# Designing a minibinder against a Bacteroidota acyl carrier protein

A phenylalanine near the end of a hydrophobic helix was the landmark of this site on the target, an acyl carrier protein from Bacteroidota. The starting design, a helical minibinder of 91 residues, surrounded that ring with side chains.

Target sequence: MDNEIFDTIKKFIVKQAAVTEIEVTECASLENDLGITGDDAVEFIIAFGKEFNVDVSKFSAAEYFEPEGDRIFPAIIRLFTGRQKAKQKDLIMKHLEKAVIAGRLDEEVINS

Starting binder: SLPKIVFKYYLKVPAIMREFDKQAKRMKLEKLKKDFIKTLYIIYDLGKISKEFFEKIVRKVKEAKTKEEVREAFKELVIKGAMIRIAKEAN

In silico complex, binder last:
């Protein structure tokens, strides 16, 4: 792993998402660990692509992030209905590093 | 079995409350109340709670002046949901 690329992404996410450096590890989940979700997630991905010259056009944010504003209330609706949470993919810091190296963020890069 | 069903939902209550605590930290009180009331209407419209229970929780949320008061109303709703799921799965 190239520590210089990761450090650059870390400084960007600290500034963009107002998180602390200690929270940003290689395996940190953008949504579950860093709290990037909803419209903030979409804005983050766009800003990330511009900052690092990464093509994000094929990235499906809806598969990785919950929609704006409502994580707890769907959970209680699921409790009352007996429905299970849909499986949601997890975007982690290491995936962003791979995307910078590849110049694009998509399923091939994430799964590489 | 009934003990396994009860234990399953015993664990769900604190898990949902932990998510509430995390999200409520980042929300303004009035937005938290608005989203909660919207959810109550959805649950009521699906036929999952009585009119009497629905009206009680809506009133508690509307009258809440702190996030802690909203939290207590939310916990009451979560426990109700768990009890309903336990009763349904026990049959």
């Amino acid at each position: 792993m190239d520590n210089e690329i990761f450090d650059t992404i870390k400084k960007f996410i600290v500034k963009q998402a107002a998180v602390t450096e200690i929270e940003v590890t290689e395996c940190a989940s953008l949504e579950n660990d860093l709290g990037i979700t909803g419209d903030d997630a979409v804005e983050f991905i766009i800003a990330f692509g511009k900052e690092f010259n990464v093509d994000v056009s094929k990235f499906s944010a809806a598969e990785y992030f919950e929609p704006e504003g409502d994580r707890i209330f769907p959970a209680i609706i699921r409790l009352f209905t007996g429905r299970q949470k849909a499986k949601q993919k997890d975007l982690i810091m290491k995936h962003l590093e791979k995307a910078v190296i590849a110049g694009r963020l998509d399923e091939e890069v994430i799964n590489s | 079995s009934l003990p396994k069903i009860v234990f399953k939902y015993y664990l769900k209550v604190p898990a949902i409350m932990r998510e509430f605590d995390k999200q409520a930290k980042r929300m303004k009180l009035e937005k938290l109340k608005k989203d909660f009331i919207k959810t109550l209407y959805i649950i009521y419209d699906l036929g999952k709670i009585s009119k009497e229970f629905f009206e009680k929780i809506v009133r508690k949320v509307k009258e809440a002046k702190t996030k802690e008061e909203v939290r207590e109303a939310f916990k009451e709703l979560v426990i109700k949901g768990a009890m309903i799921r336990i009763a349904k799965e026990a049959n």

The ring was target Phe80, which shared its helix with Ile72, Phe73, Ile76, Ile77 and Leu79. The site also included a more polar patch around target Glu23, Asp33, Leu34 and Gly35. All structures and outcomes described here were computed, and none was confirmed by experiment. Each mutant carried one or more changes to the best binder so far, called the baseline.

1. The first mutant changed lysine 80 to arginine in binder helix 4, where the lysine lay against target Phe80. Predicted binding was essentially unchanged, and the baseline stayed. Arginine rested on the same ring, suggesting that either long side chain could supply this contact.

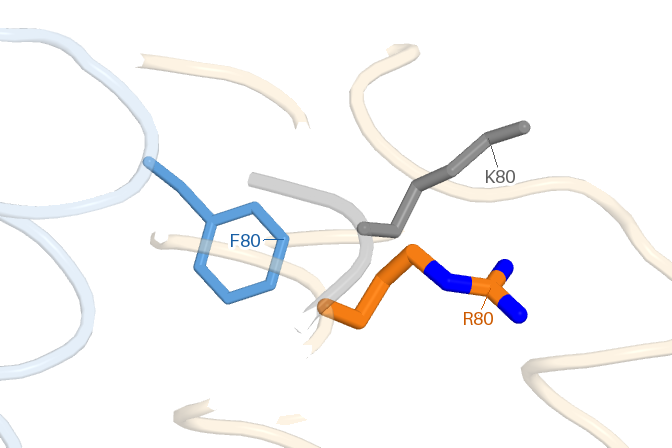
Lysine 80 to arginine beside target Phe80, with the old side chain gray, the new one orange and the target blue. Dashes in these pictures mark polar contacts in a single prediction; the text counts only contacts that most of the models share.

2. In binder helix 1, changing isoleucine 16 to tyrosine replaced a residue that only grazed target Leu79. The mutant was predicted to bind more tightly and became the baseline. Tyr16 packed against target Ala75, Ile76 and Leu79 and hydrogen-bonded to the Ala75 backbone, while binder Lys12 gained a salt bridge to target Asp33. The larger ring probably filled space that isoleucine could not reach.

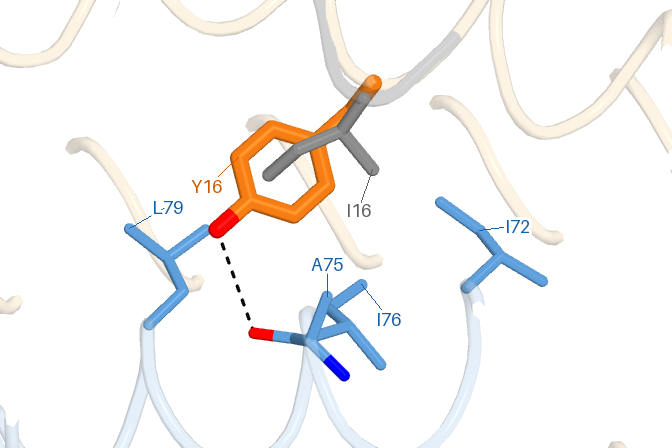
Isoleucine 16 to tyrosine near target Ile72, Ala75, Ile76 and Leu79, with the old binder overlaid on the new pose.

3. This mutant combined proline 14 to asparagine, glutamate 19 to tyrosine and isoleucine 84 to leucine. The old residues touched target Glu23, Ile72 and Phe80, respectively. The set was computed to be neutral and was not kept. Asn14 hydrogen-bonded to target Glu23 and Tyr19 to the backbone of target Glu31, while Leu84 stayed on Phe80. Losses elsewhere, including the salt bridge from binder Lys12, may have offset the new bonds.

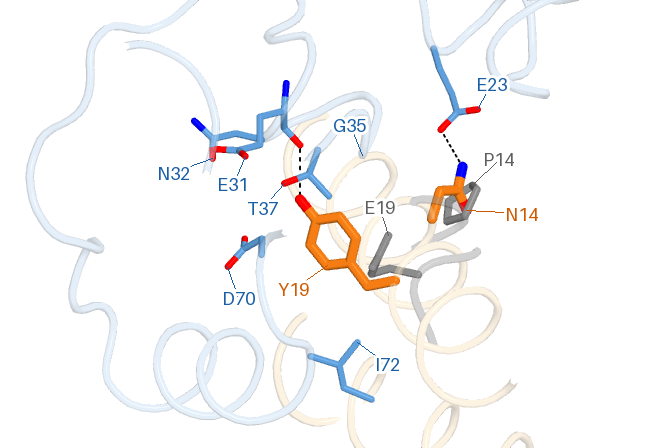
Glutamate 19 to tyrosine and proline 14 to asparagine, with target Glu23, Glu31, Gly35, Asp70 and Ile72.

4. Changing isoleucine 43 to leucine altered a helix 2 residue that sat against target Ile77 and Phe80. By the model, the mutant was about as likely to bind as the baseline, which was retained. Leucine reached the same partners, so this hydrophobic contact seemed indifferent to where the side chain branched.

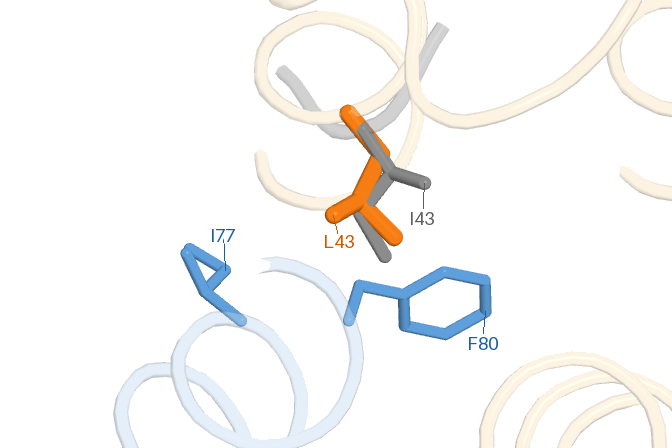
Isoleucine 43 to leucine beside target Ile77 and Phe80.

5. Next came proline 14 to leucine, alanine 15 to methionine and lysine 75 to glutamate. Pro14 touched target Glu23, Ala15 skimmed the polar patch, and Lys75 had no lasting target contact. Predicted binding was stronger, and all three changes entered the baseline. Met15 settled against target Leu34 and Gly35, whereas Leu14 made only glancing contact and Glu75 had no steady partner. Methionine's reach or the removal of a helical proline could have helped, but the effects were not separated.

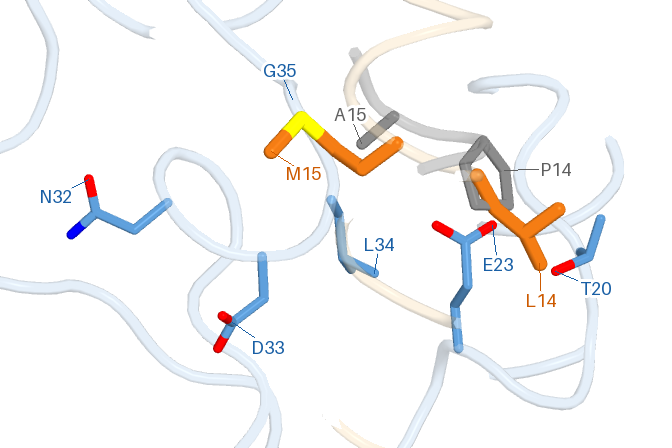
Alanine 15 to methionine and proline 14 to leucine, with target Thr20, Glu23, Leu34 and Gly35.

6. Methionine 15 to alanine was paired with glutamate 19 to leucine. Both old residues touched target Gly35, and Met15 also touched Leu34. The pair was predicted to destabilize the complex and was dropped. Ala15 hardly reached the target, and Leu19 lay against target Ile72 instead. Uncovering Leu34 and Gly35 was a plausible cost, though either change could have been responsible.

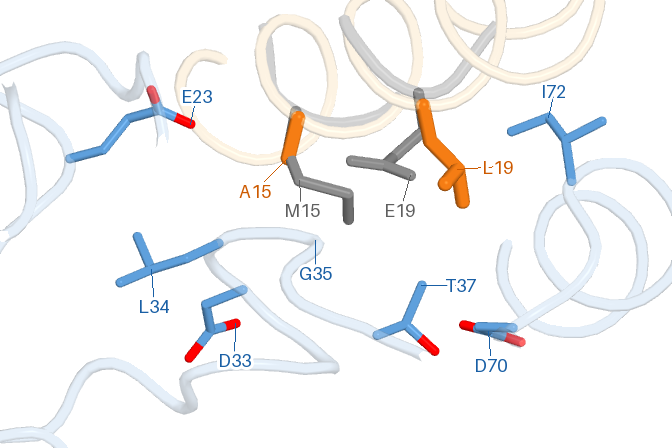
Methionine 15 to alanine and glutamate 19 to leucine, with target Leu34, Gly35 and Ile72.

7. This mutant changed leucine 32 to phenylalanine, phenylalanine 36 to methionine and arginine 85 to phenylalanine. The first two, in helix 2, contacted target Phe73, and Arg85 in helix 4 contacted target Leu79. By the model, it was less likely to bind, so the baseline stood. Each new residue kept its predecessor's partner, and although binder Lys48 lost target Thr81, the contacts offered no clear explanation.

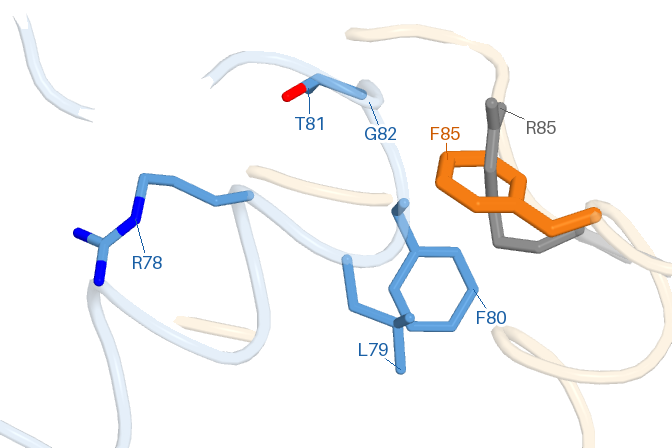
Arginine 85 to phenylalanine beside target Arg78 through Gly82.

8. Phenylalanine 7 to tyrosine came with methionine 15 to lysine and arginine 85 to glutamine. Phe7 brushed target Ile22, Met15 covered target Leu34 and Gly35, and Arg85 leaned on target Leu79. The combination was computed to be unfavorable and was set aside. Tyr7 remained peripheral, while Lys15 and Gln85 both hydrogen-bonded to the target backbone. Lys15 did not keep the Leu34 packing, however, and binder Lys12 lost its bond to target Asn32, losses that perhaps outweighed the gains.

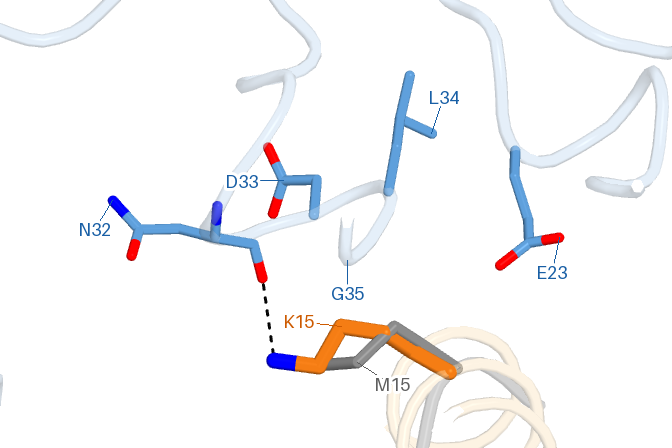
Methionine 15 to lysine with target Glu23 and Asn32 through Gly35.

9. Changing glutamine 23 to phenylalanine replaced a helix 1 residue that hydrogen-bonded to the backbone of target Asp70 and Ile72 and lay along Arg71 and Ile72. Predicted binding was weaker, and glutamine stayed. The ring touched target Asp70, Ile72 and Phe73 but could not form those bonds, which probably left backbone polar groups without a partner.

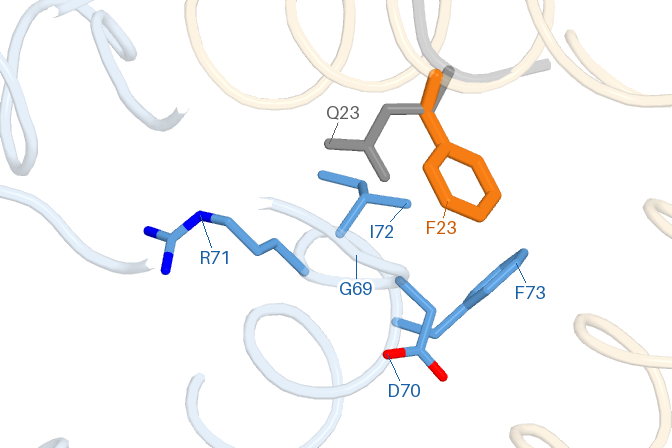
Glutamine 23 to phenylalanine beside target Gly69 through Phe73.

10. Methionine 15 to lysine was then made alone, at the position covering target Leu34 and Gly35. The mutant was predicted to bind more weakly and was discarded. Lys15 kept that packing and bonded to the backbone of target Asn32, but binder Lys12 lost both its own bond there and its salt bridge to target Asp33. Two lysines a helical turn apart may have competed for the same patch.

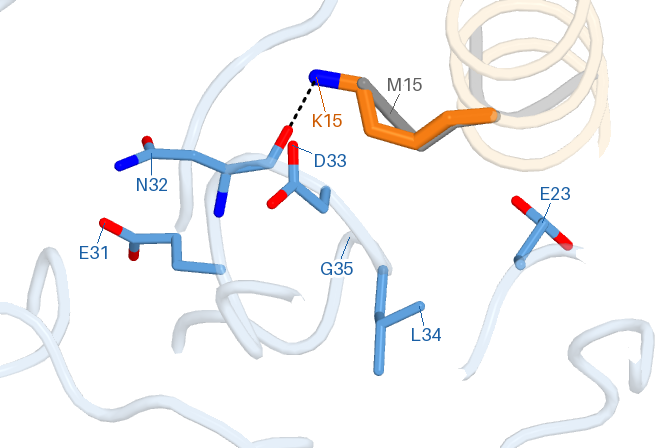
Methionine 15 to lysine with target Glu23 and Glu31 through Gly35.

11. Changing tyrosine 16 to leucine replaced the ring that lay across target Ile72, Ile76 and Leu79. The change was computed to be unfavorable, so tyrosine remained. Of those partners, leucine reached only Ile72. Like the original isoleucine, it was hydrophobic but apparently too short to span this face of the helix.

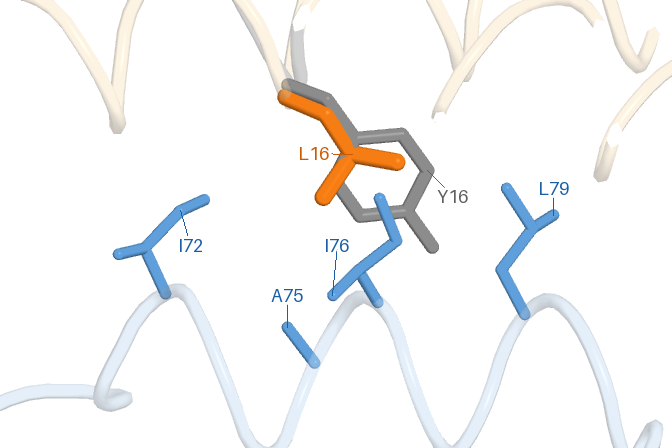
Tyrosine 16 to leucine near target Ile72, Ala75, Ile76 and Leu79.

12. Phenylalanine 36 to leucine was combined with leucine 77 to tyrosine. Phe36 touched target Phe73, and Leu77 in helix 4 touched target Ile76 and Phe80. The pair was predicted to destabilize the complex and was not carried forward. Both positions kept their partners, but binder Tyr16 lost target Ile76, and binder Gln23 lost its bond to target Asp70. Resizing these side chains may have shifted the fit of helix 1.

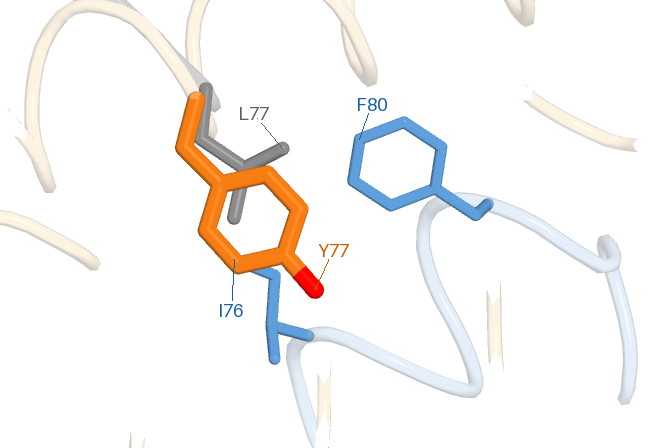
Leucine 77 to tyrosine beside target Ile76 and Phe80.

13. Two helix 1 changes followed, glutamate 19 to glutamine and aspartate 21 to valine. Glu19 rested on target Gly35, and Asp21 had no consistent target contact. Predicted binding was much stronger, and this mutant became the baseline. Gln19 added a hydrogen bond to the Gly35 backbone, while Val21 stayed out of the interface. That bond and the removal of two negative charges near an acidic patch were both plausible causes, and neither change was tested alone.

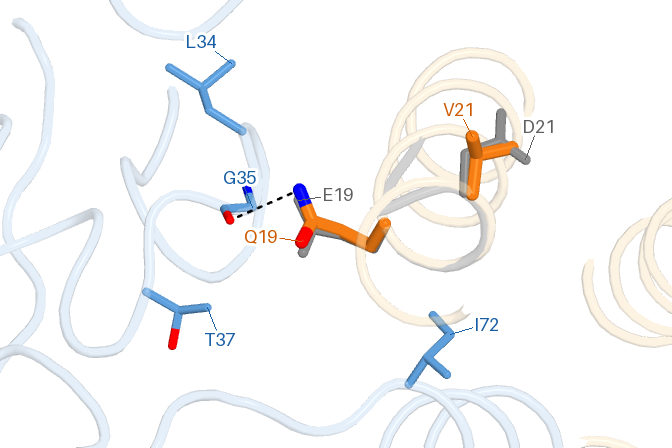
Glutamate 19 to glutamine and aspartate 21 to valine, with target Leu34, Gly35, Thr37 and Ile72.

14. This mutant changed leucine 14 to aspartate, phenylalanine 20 to isoleucine and phenylalanine 36 to methionine. Leu14 by now lay against target Glu23, Phe20 grazed target Ile72 and Phe73, and Phe36 touched Phe73. By the model, it was far less likely to bind, and the baseline held. Ile20 packed against Ile72 and Phe73, and Met36 kept its partner, but Asp14 put a negative charge beside Glu23. Repulsion was a likely contributor, although the loss of two aromatic rings could also have mattered.

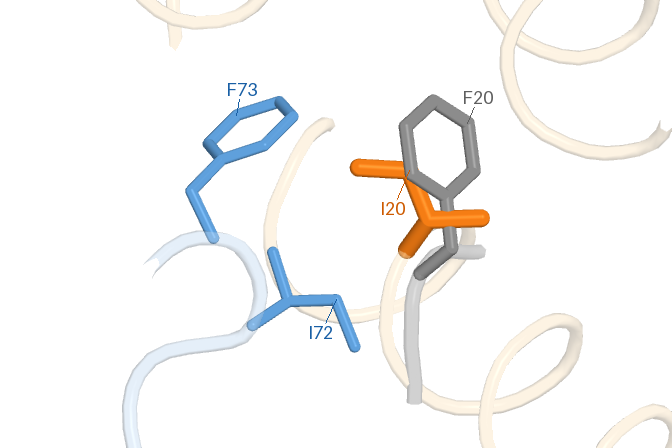
Phenylalanine 20 to isoleucine beside target Ile72 and Phe73.

15. Glutamine 23 to phenylalanine was repeated on the newer baseline, where glutamine still bonded to the backbone of target Asp70 and Ile72. The mutant was again predicted to bind more weakly and was dropped. The ring met target Ile72 and Phe73, reinforcing the inference that nonpolar contact here was a poor trade for hydrogen bonds.

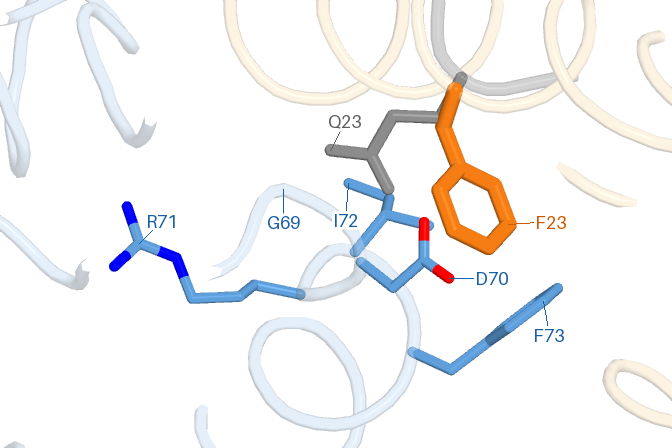
Glutamine 23 to phenylalanine with target Asp70, Arg71, Ile72 and Phe73.

16. Changing arginine 18 to proline replaced a helix 1 residue that touched target Val19, formed a salt bridge with Glu23 and hydrogen-bonded to the Leu34 backbone. The change was predicted to destabilize the complex greatly, and arginine stayed. Proline made no steady target contact, and binder Phe7, Leu11 and Lys12 also lost interactions. Lacking a backbone amide hydrogen, proline probably distorted the helix as well as removing arginine's contacts.

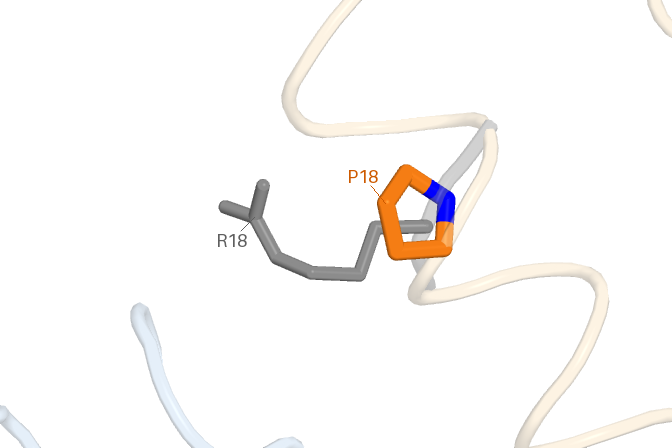
Arginine 18 to proline, with the old binder overlaid on the new pose and no target residue near enough to draw.

17. Tyrosine 16 to valine was paired with leucine 32 to phenylalanine. Tyr16 lay on target Ile72 and Leu79, and Leu32 on target Phe73. Predicted binding was much weaker, and neither change was kept. Phe32 reached both Ile72 and Phe73, but Val16 lost steady contact with the target. This fitted the idea that position 16 needed a large side chain, though Phe32 may have shared the cost.

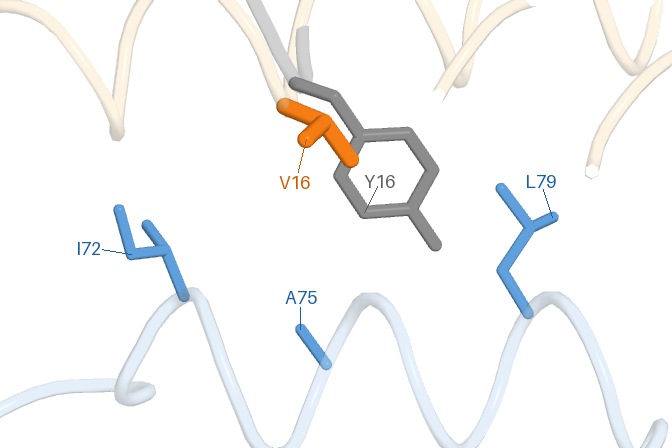
Tyrosine 16 to valine near target Ile72, Ala75 and Leu79.

18. Changing alanine 82 to asparagine altered a helix 4 residue that only brushed target Leu79. Predicted binding was about the same, and the baseline was retained. Asparagine was just as marginal to the interface, which probably explained the indifference, even though binder Tyr9 and Tyr16 lost some packing.

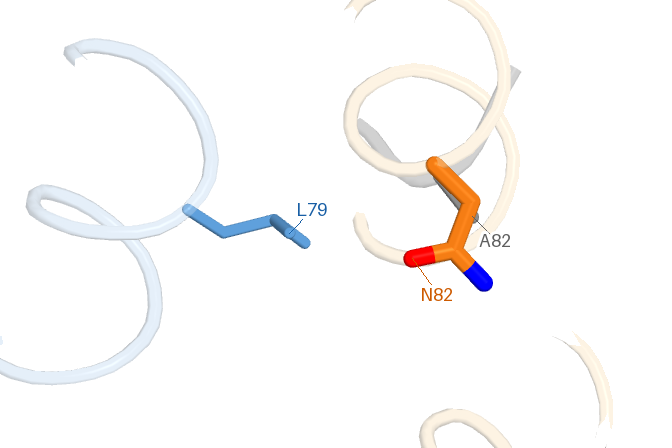
Alanine 82 to asparagine beside target Leu79.

The best design overall was mutant 13, which was predicted to bind far more tightly than the start, with a confidently modelled interface. It carried Leu14, Met15, Tyr16, Gln19, Val21 and Glu75.

Final binder: SLPKIVFKYYLKVLMYMRQFVKQAKRMKLEKLKKDFIKTLYIIYDLGKISKEFFEKIVRKVKEAKTKEEVREAFEELVIKGAMIRIAKEAN

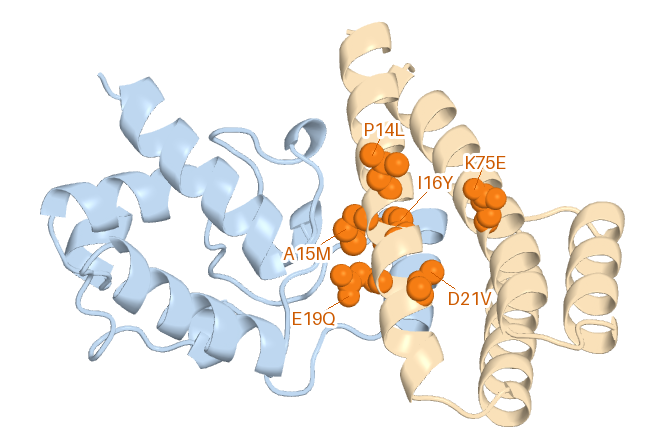
The final complex, with the target pale blue, the binder pale orange and the side chains that differ from the start as orange spheres.

The predictions favored a binder that enclosed the target's hydrophobic helix while reaching its polar patch. Binder Leu32, Phe36 and Phe74 surrounded target Phe73, and binder Ile43, Ile49, Leu77 and Ile84 surrounded target Phe80. Conservative changes near Phe80 made little difference, whereas every mutant altering binder position 32, 36 or 77 fared worse, always with several changes at once.

Every predicted gain involved helix 1. There the model favored a large aromatic residue at 16, an uncharged methionine at 15, arginine at 18 facing target Glu23, and glutamine at 23 to bond with the target backbone. It also favored glutamine at 19 together with valine at 21, in place of two acidic residues. The predictions argued against smaller aliphatic residues at 16, lysine at 15, proline at 18, phenylalanine at 23 and, less certainly, a negative charge at 14.